Q: The target is a bacterial threonylcarbamoyl-AMP synthase: MKSPPGRVADIQRAADVLRAGGLVAFPTETVYGLGADAENHDAVARIFDVKGRPRSHPLIIHIRTSSQLREWADDVSAAAQLLSERFWPGPLTLVLRRGRRVSLVATGGGETVALRVPAHAVALELLGAFGGGIAAPSANRFGSVSPTRAAHVRDELGTAVDFVLDGGPCEVGIESTIVDVTGEGAVILRPGGVTREELEDVLGRTVQVGSRSPVRAPGQHALHYAPRARVMLVEPHDLVREAIRLAARGERVGVLLPGGTARVPGNVSMLVVPDSMMEYAHQLYDMLRELDRRGCNVIVASLPAEDRLGLAIADRLRRAAGPRGREAGREEVPQSGDDGRSLNW

The starting design is a 90-residue minibinder: MSPEEMMRTLERIFRTLRRAQQAIYDAIDETYEFARELRERRERGESTDLEDEMERMSYELSDEERGVEMAIYRMRRRVVRMMVEVSRRR

Predicted starting complex, target first:
């Protein structure tokens, strides 16, 4: 699709907004980010206010090239170098020891920094025109579904954002893989478009998905990636039965149904899940937004196979379901493997 | 062909695609700077008809370059998936 005339001017304007301490929503291959000059303390603080995001939750700093790693991080391990060489530009975020350049507001007061070189021409052009790092979480209100189109950002954040740089729909559709490389080895804090299998191939060893002891206030878990509708996870063979049961109780039911000829009553909203996990990831947030738009108050879904990209889709569905994912047929409790850092992304 | 030979070949292809991606980013950067300068001249009322036409053509070139960048990204991702398949079947 041909870009409209004046896109260079949009990038110039976005860079000027960043230099002036403003907020720019910008595209990546994963989701739209709400960006600020990573070195401008007040601008970064505004991100938290606009999103309603806790200040303890660190942001991802987007940089133009991997050669800038040592400008932002003090200790670049062999693992960090191998992963950046293989996957950047791309949907991979590395967590490293914080360097002097990083604002403590962007790190949430912590000793680590999250860095990424995005694989999107418009994002890289903006980074080049701006000449610095851009701190950016996803461009949605905290806890809600991430935006994959400029319209999503405009609808949700409106005039709270100083400029929206439109780069079209996001290719991947879900947030980047986050890998902690501060210790020995590498630990996945959030699965995403770079799969565990791909990381293991590069590193020549098993890579764990992060898990931590549950501590803190009992029964309080933040929902992430959540539509307004409640998400209920069931086994695939129970999807239609549960949707019918809930509709019979007067609920406005949506169902994410794997392909096939299964039928639902006309009073149940149904979307067919693509067979390709890549296409499913690309559409996941659009499907959740669509069921909300149809007025559903409950969405019934099942987890895909949890290998490769299916691991990331399953992670997002579990977080969207939250602690109330415990239902008849399949009981899922939000896992404490969503450590404070993976929940903050 | 042995899995080791396959892997060495895939690694060469990956490195070649990475160089191609760097080259397209360099072209994108140069096209951006050319277009930016032309736009600034037009906005100051200092541009010629040729410069205005070059500005418009630079936007079309930029669109084509971004398409190539995305294609190279997809090819890099595919090569990595092929590497994983070779590794899993050793």
């Amino acid at each position: 699709m041909k870009s409209p005339p004046g896109r260079v001017a949009d990038i110039q304007r976005a860079a000027d907004v960043l230099r002036a301490g403003g907020l720019v929503a910008f595209p990546t291959e994963t989701v739209y980010g709400l960006g600020a000059d990573a070195e401008n303390h007040d601008a970064v603080a505004r991100i938290f206010d606009v999103k309603g995001r806790p200040r303890s939750h660190p942001l991802i700093i987007h940089i133009r090239t991997s050669s800038q790693l040592r400008e932002w991080a003090d200790d670049v391990s062999a693992a960090a170098q191998l992963l950046s060489e293989r996957f950047w530009p791309g949907p991979l975020t590395l967590v490293l020891r914080r360097g002097r350049r990083v604002s403590l507001v962007a790190t949430g007061g912590g000793e680590t920094v999250a860095l990424r070189v995005p694989a999107h021409a418009v994002a890289l052009e903006l980074l080049g025109a701006f000449g610095g790092g851009i701190a950016a979480p996803s461009a949605n209100r905290f806890g809600s579904v991430s935006p994959t189109r400029a319209a999503h950002v405009r609808d949700e954040l409106g005039t709270a954002v100083d400029f929206v740089l439109d780069g079209g729909p996001c290719e991947v559709g879900i947030e980047s893989t986050i890998v902690d490389v501060t210790g020995e080895g590498a630990v996945i804090l959030r699965p995403g478009g770079v799969t565990r299998e791909e990381l293991e191939d590069v590193l020549g060893r098993t890579v764990q998905v992060g898990s931590r002891s549950p501590v803190r206030a009992p029964g309080q878990h933040a929902l992430h990636y959540a539509p307004r509708a409640r998400v209920m996870l069931v086994e695939p063979h129970d999807l239609v039965r549960e949707a019918i049961r809930l509709a019979a109780r007067g609920e406005r039911v949506g169902v994410l149904l794997p392909g096939g000829t299964a039928r639902v009553p006309g009073n149940v909203s149904m979307l067919v899940v693509p067979d390709s996990m890549m296409e499913y990831a690309h559409q996941l947030y659009d499907m959740l937004r669509e069921l909300d738009r149809r007025g559903c108050n409950v969405i019934v879904a099942s987890l895909p196979a949890e290998d490769r990209l299916g691991l990331a889709i399953a992670d997002r569905l579990r977080r969207a379901a939250g602690p109330r994912g415990r239902e008849a047929g399949r009981e899922e409790v939000p896992q404490s493997g969503d450590d404070g850092r993976s929940l903050n992304w | 062909m042995s899995p080791e030979e396959m892997m060495r070949t895939l690694e060469r292809i990956f490195r070649t695609l990475r160089r191609a991606q760097q080259a397209i980013y360099d072209a994108i950067d140069e096209t951006y700077e050319f277009a930016r300068e032309l736009r600034e001249r037009r906005e100051r009322g200092e541009s010629t008809d040729l410069e205005d036409e070059m500005e418009r053509m630079s936007y079309e070139l930029s669109d084509e370059e971004r398409g190539v960048e995305m294609a190279i990204y997809r090819m890099r991702r595919r090569v990595v998936r092929m590497m994983v398949e070779v590794s899993r079947r050793r």

Where does it sit?

A: Its two helices lie across the target's V8, I11 and A129, the loops around P89 and A119, and acidic residues including E125, E171 and E198. Nothing here is measured in a lab: structures and outcomes alike are computed.

Q: The binder's Y32, in helix 1, rests against target V8, I11 and A129. Is binding worse after Y32H?

A: Yes, it is predicted to be far worse. No reliable pose emerges. Histidine is probably too small and polar for this hydrophobic patch.

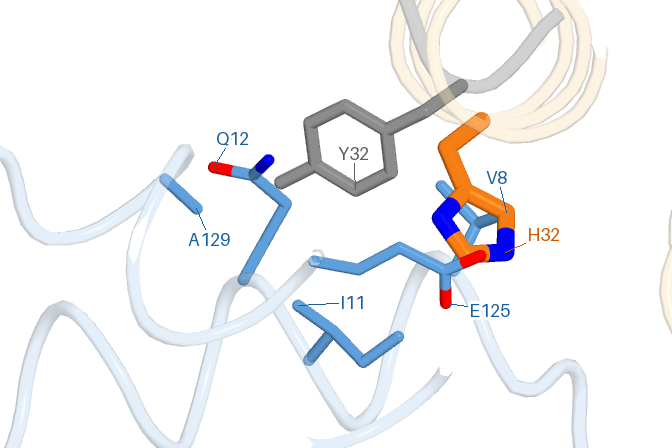
Y32H near target V8, I11 and A129, with the old side chain gray, the new one orange and target residues blue. Only one of the repeated predictions is pictured each time, with dashes for its possible hydrogen bonds; the text counts only contacts that most of the models share.

Q: M83, in helix 2, only grazes target R86 and D201. Is M83R better, worse or the same?

A: Worse, by prediction. The arginine forms a salt bridge with target D201 but sits near R86, whose like charge may outweigh that gain.

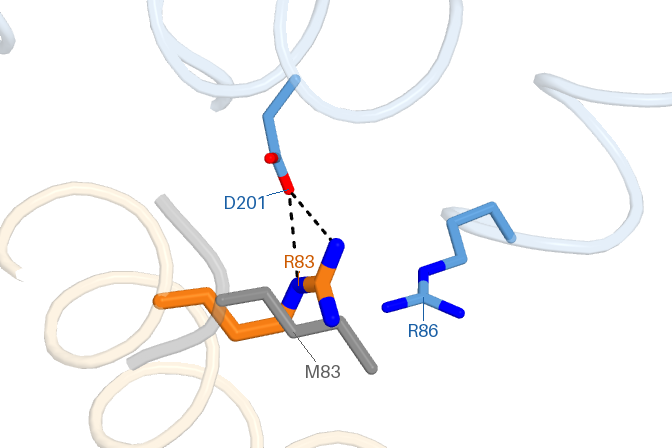
M83R beside target R86 and D201.

Q: Back at the tyrosine on target V8, I11 and A129, is Y32K bad news?

A: Yes, predicted binding suffers greatly, and the binder's placement becomes uncertain. A charge likely suits that nonpolar surface poorly.

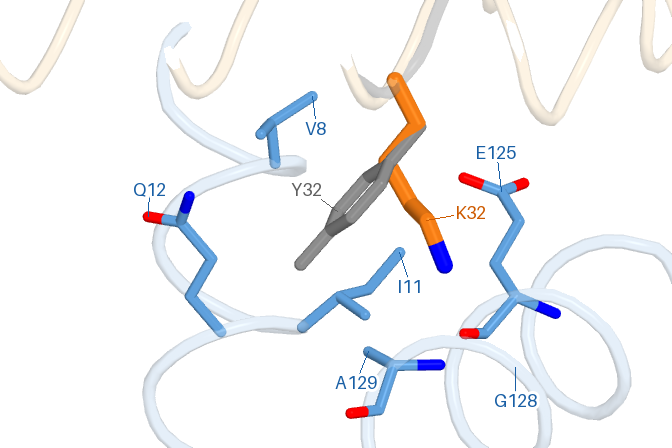
Y32K laid onto the earlier pose, near target V8, I11 and A129.

Q: R66, in helix 2, touches target R7, A121 and V122 and pairs with E125. Would R66N hurt the grip?

A: Yes, it is expected to weaken it sharply, leaving no dependable pose. Asparagine lacks arginine's reach and charge, so the salt bridge may matter more than any repulsion from target R7.

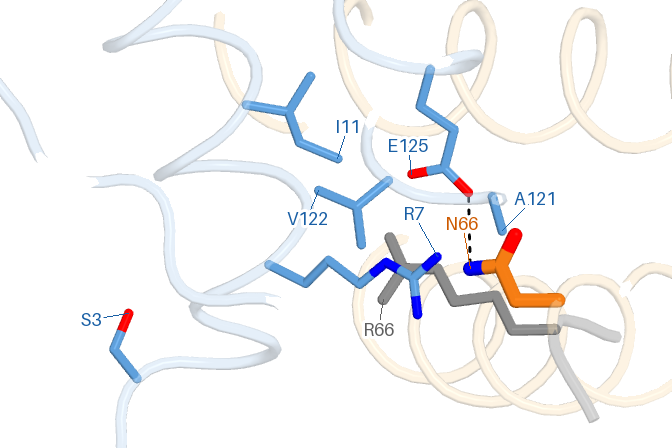
R66N among target R7, A121, V122 and E125.

Q: In helix 2, Y59 lies against target P5, G6 and V8, R76 hydrogen-bonds to target P89's backbone, and M83 brushes target R86 and D201. Is binding worse after Y59V+R76E+M83R?

A: Yes, far worse in the prediction, with no trustworthy pose. M83R is unfavorable alone, and losing the backbone bond may add to that, but each mutation's share is unknown.

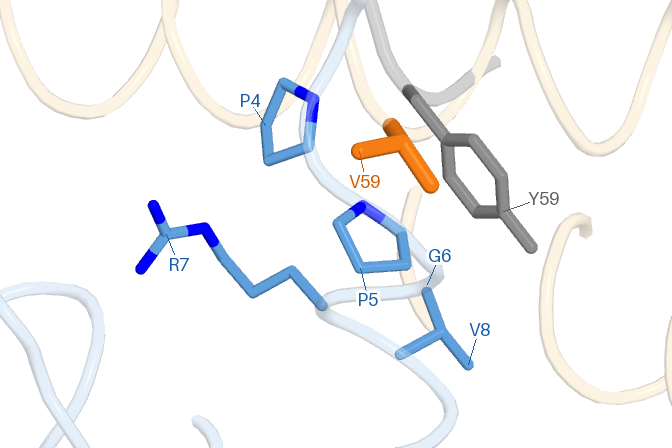
Y59V near target P5, G6 and V8.

Q: V80, in helix 2, leans on target E198. How does V80A compare with the starting design?

A: Predicted binding is far worse. The binder adopts another pose, where A80 has no stable contact. The original fit may need valine's bulk.

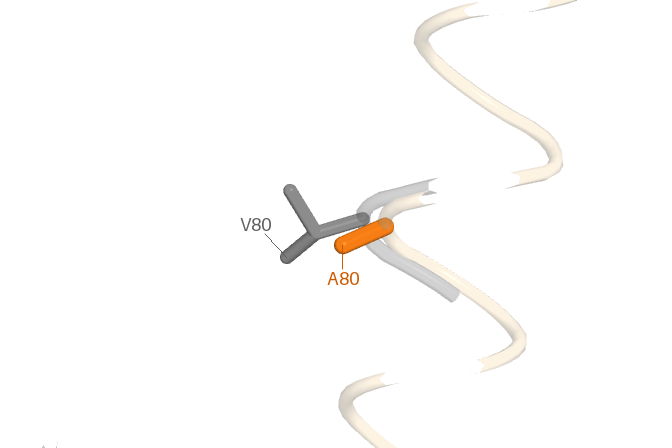
V80A, with the old binder laid onto the new pose.

Q: Is Y32F bad news for the ring that covers target V8, I11 and A129?

A: No, good news: predicted binding rises, and this variant becomes the current lead. F32 keeps those contacts, and binder Q21 now meets target P89. The patch seems to prefer an aromatic ring without the polar hydroxyl.

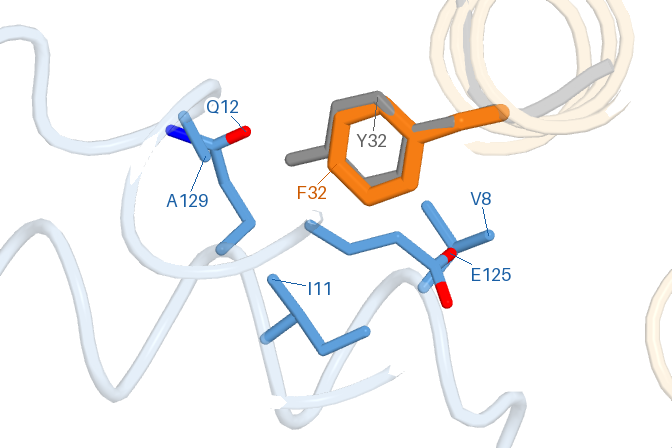
Y32F near target V8, I11 and A129.

Q: E69, in helix 2, skims target A119, H120 and A121. Would E69K hurt the current lead's grip?

A: Yes, modelled binding weakens greatly. The binder sits differently, with K69 forming a salt bridge to target D286. Lysine may fit the original site poorly, though the old, faint contacts don't show why.

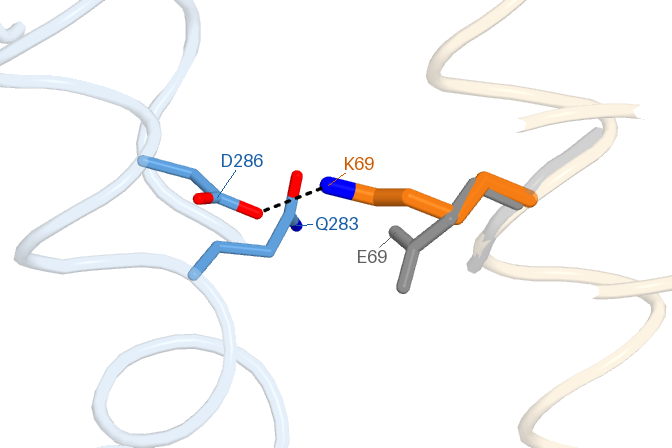
E69K near target Q283 and D286, with the old binder laid onto the new pose.

Q: In the current lead, Y59 touches target V8. Is binding worse after Y59D?

A: No, it is predicted to be better, so Y59D joins Y32F. D59 forms a salt bridge with target R7 and a hydrogen bond to V8's backbone, which plausibly outweigh the ring's packing.

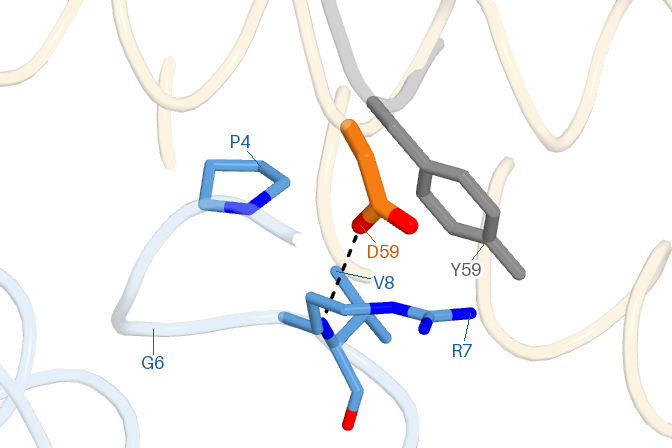
Y59D beside target R7 and V8.

Q: Y25, in helix 1, contacts target P89 and L124, E69 grazes target A119 and A121, and V80 sits against target R86, F87 and E198. Is Y25M+E69Q+V80T better, worse or the same?

A: Better, as computed, and all three enter the current lead. M25 keeps target L124, Q69 hydrogen-bonds to the backbone of target A119 and A121, and T80 hydrogen-bonds to target E198 while still touching R86 and F87. The new bonds probably help, but no mutation can be credited alone.

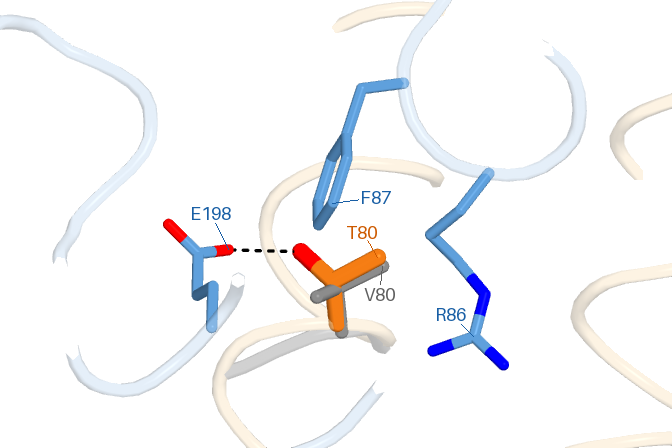
V80T beside target R86, F87 and E198.

Q: R18, in helix 1, bonds to the backbone of target E85 and W88. In helix 2, D63 has no lasting contact and M70 touches target E171. Is R18K+D63P+M70Y bad news?

A: Yes, predicted binding suffers badly. K18 keeps its bonds and Y70 adds target E29 and V172, but the pose shifts and binder R66 loses its salt bridge to target E125. Proline may distort helix 2, though its effect isn't isolated.

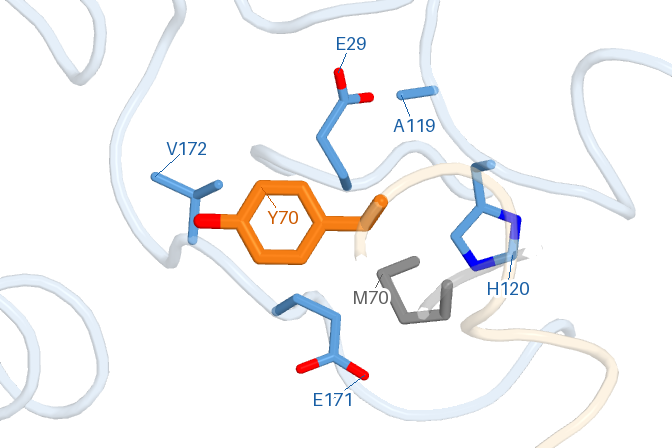
M70Y near target E29, E171 and V172.

Q: R36, in helix 1, rests on target Q12. Would R36K hurt the grip?

A: No, binding is expected to hold about steady. Lysine, also long and positive, makes the same contact, which likely suffices. The current lead keeps R36.

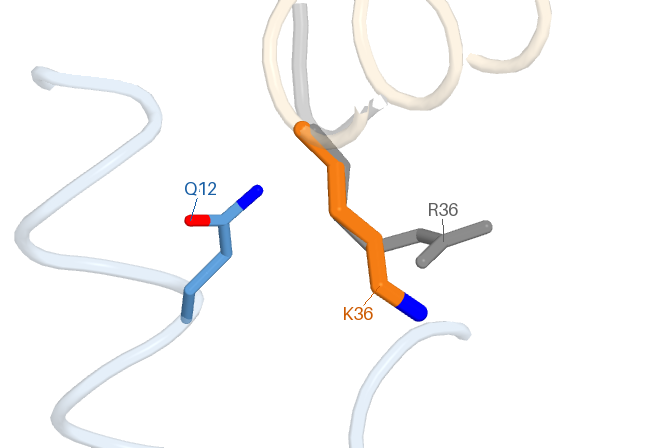
R36K beside target Q12.

Q: F32 covers target V8, I11, Q12, E125 and A129, while binder A35 touches target V8 and R36 meets target Q12. Is binding worse after F32L+A35T+R36P?

A: Yes, the prediction is worse. T35 and P36 keep their partners, but L32 retains only target V8 and E125. Reduced coverage, proline strain in helix 1, or both could be responsible.

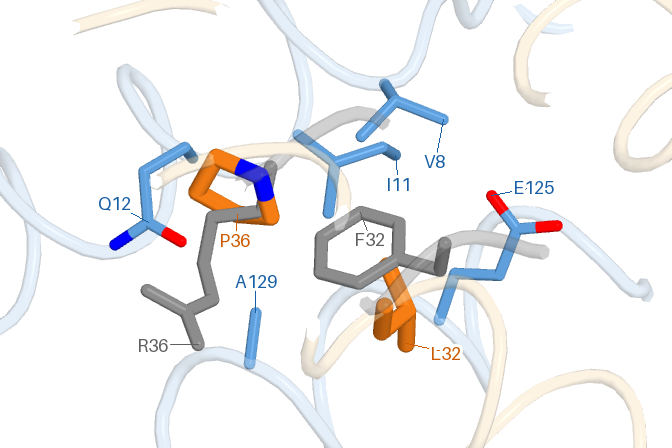
F32L and R36P near target V8, I11, Q12, E125 and A129.

Q: F14, in helix 1, lies against target R86. Is F14W better, worse or the same?

A: About the same in predicted binding, so F14 stays. Tryptophan also reaches target E85, but binder R18 loses its backbone bonds to target E85 and W88, perhaps cancelling the gain.

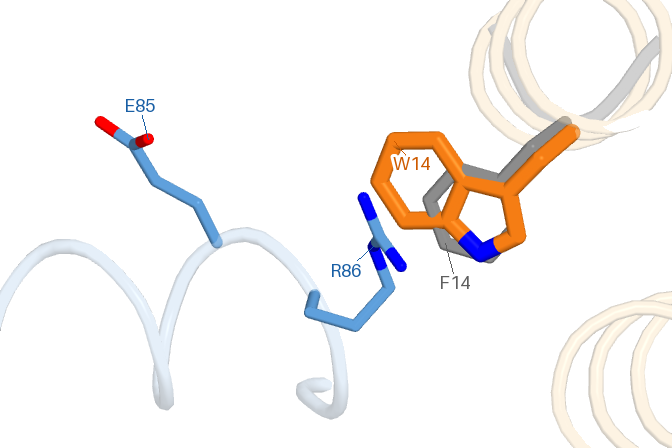
F14W beside target E85 and R86.

Q: Which design comes out best overall?

A: The one carrying Y25M+Y32F+Y59D+E69Q+V80T. It has a confidently modelled interface and is predicted to bind far better than the start: MSPEEMMRTLERIFRTLRRAQQAIMDAIDETFEFARELRERRERGESTDLEDEMERMSDELSDEERGVQMAIYRMRRRVTRMMVEVSRRR

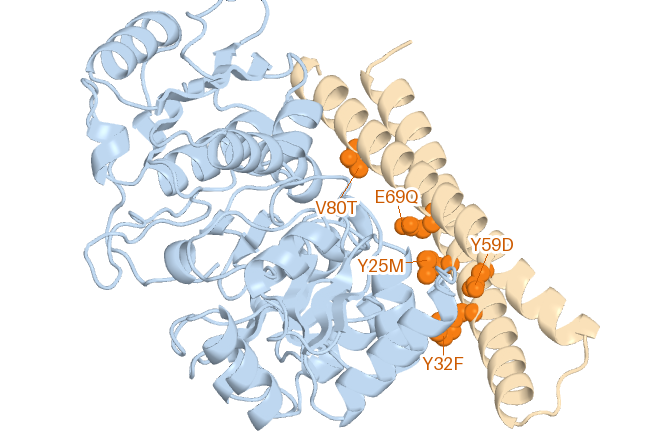
The final complex, with the target pale blue, the binder pale orange and side chains changed from the start as orange spheres.

Q: So what does this target want from a binder?

A: The predictions favor phenylalanine at binder position 32 for the target's V8, I11 and A129 patch, arginine at 66 for target E125, and aspartate at 59 by target R7 and the V8 backbone. As a group, they also favor methionine at 25 on target L124, glutamine at 69 bonding to the backbone of target A119 and A121, and threonine at 80, which keeps valine's branched shape while bonding to target E198. Lysine at 36 and tryptophan at 14 are tolerated without clear gain.

They argue against histidine or lysine at 32, asparagine at 66, lysine at 69, alanine at 80 and arginine at 83 beside target R86. Helix prolines also look risky, though they appear only alongside other mutations.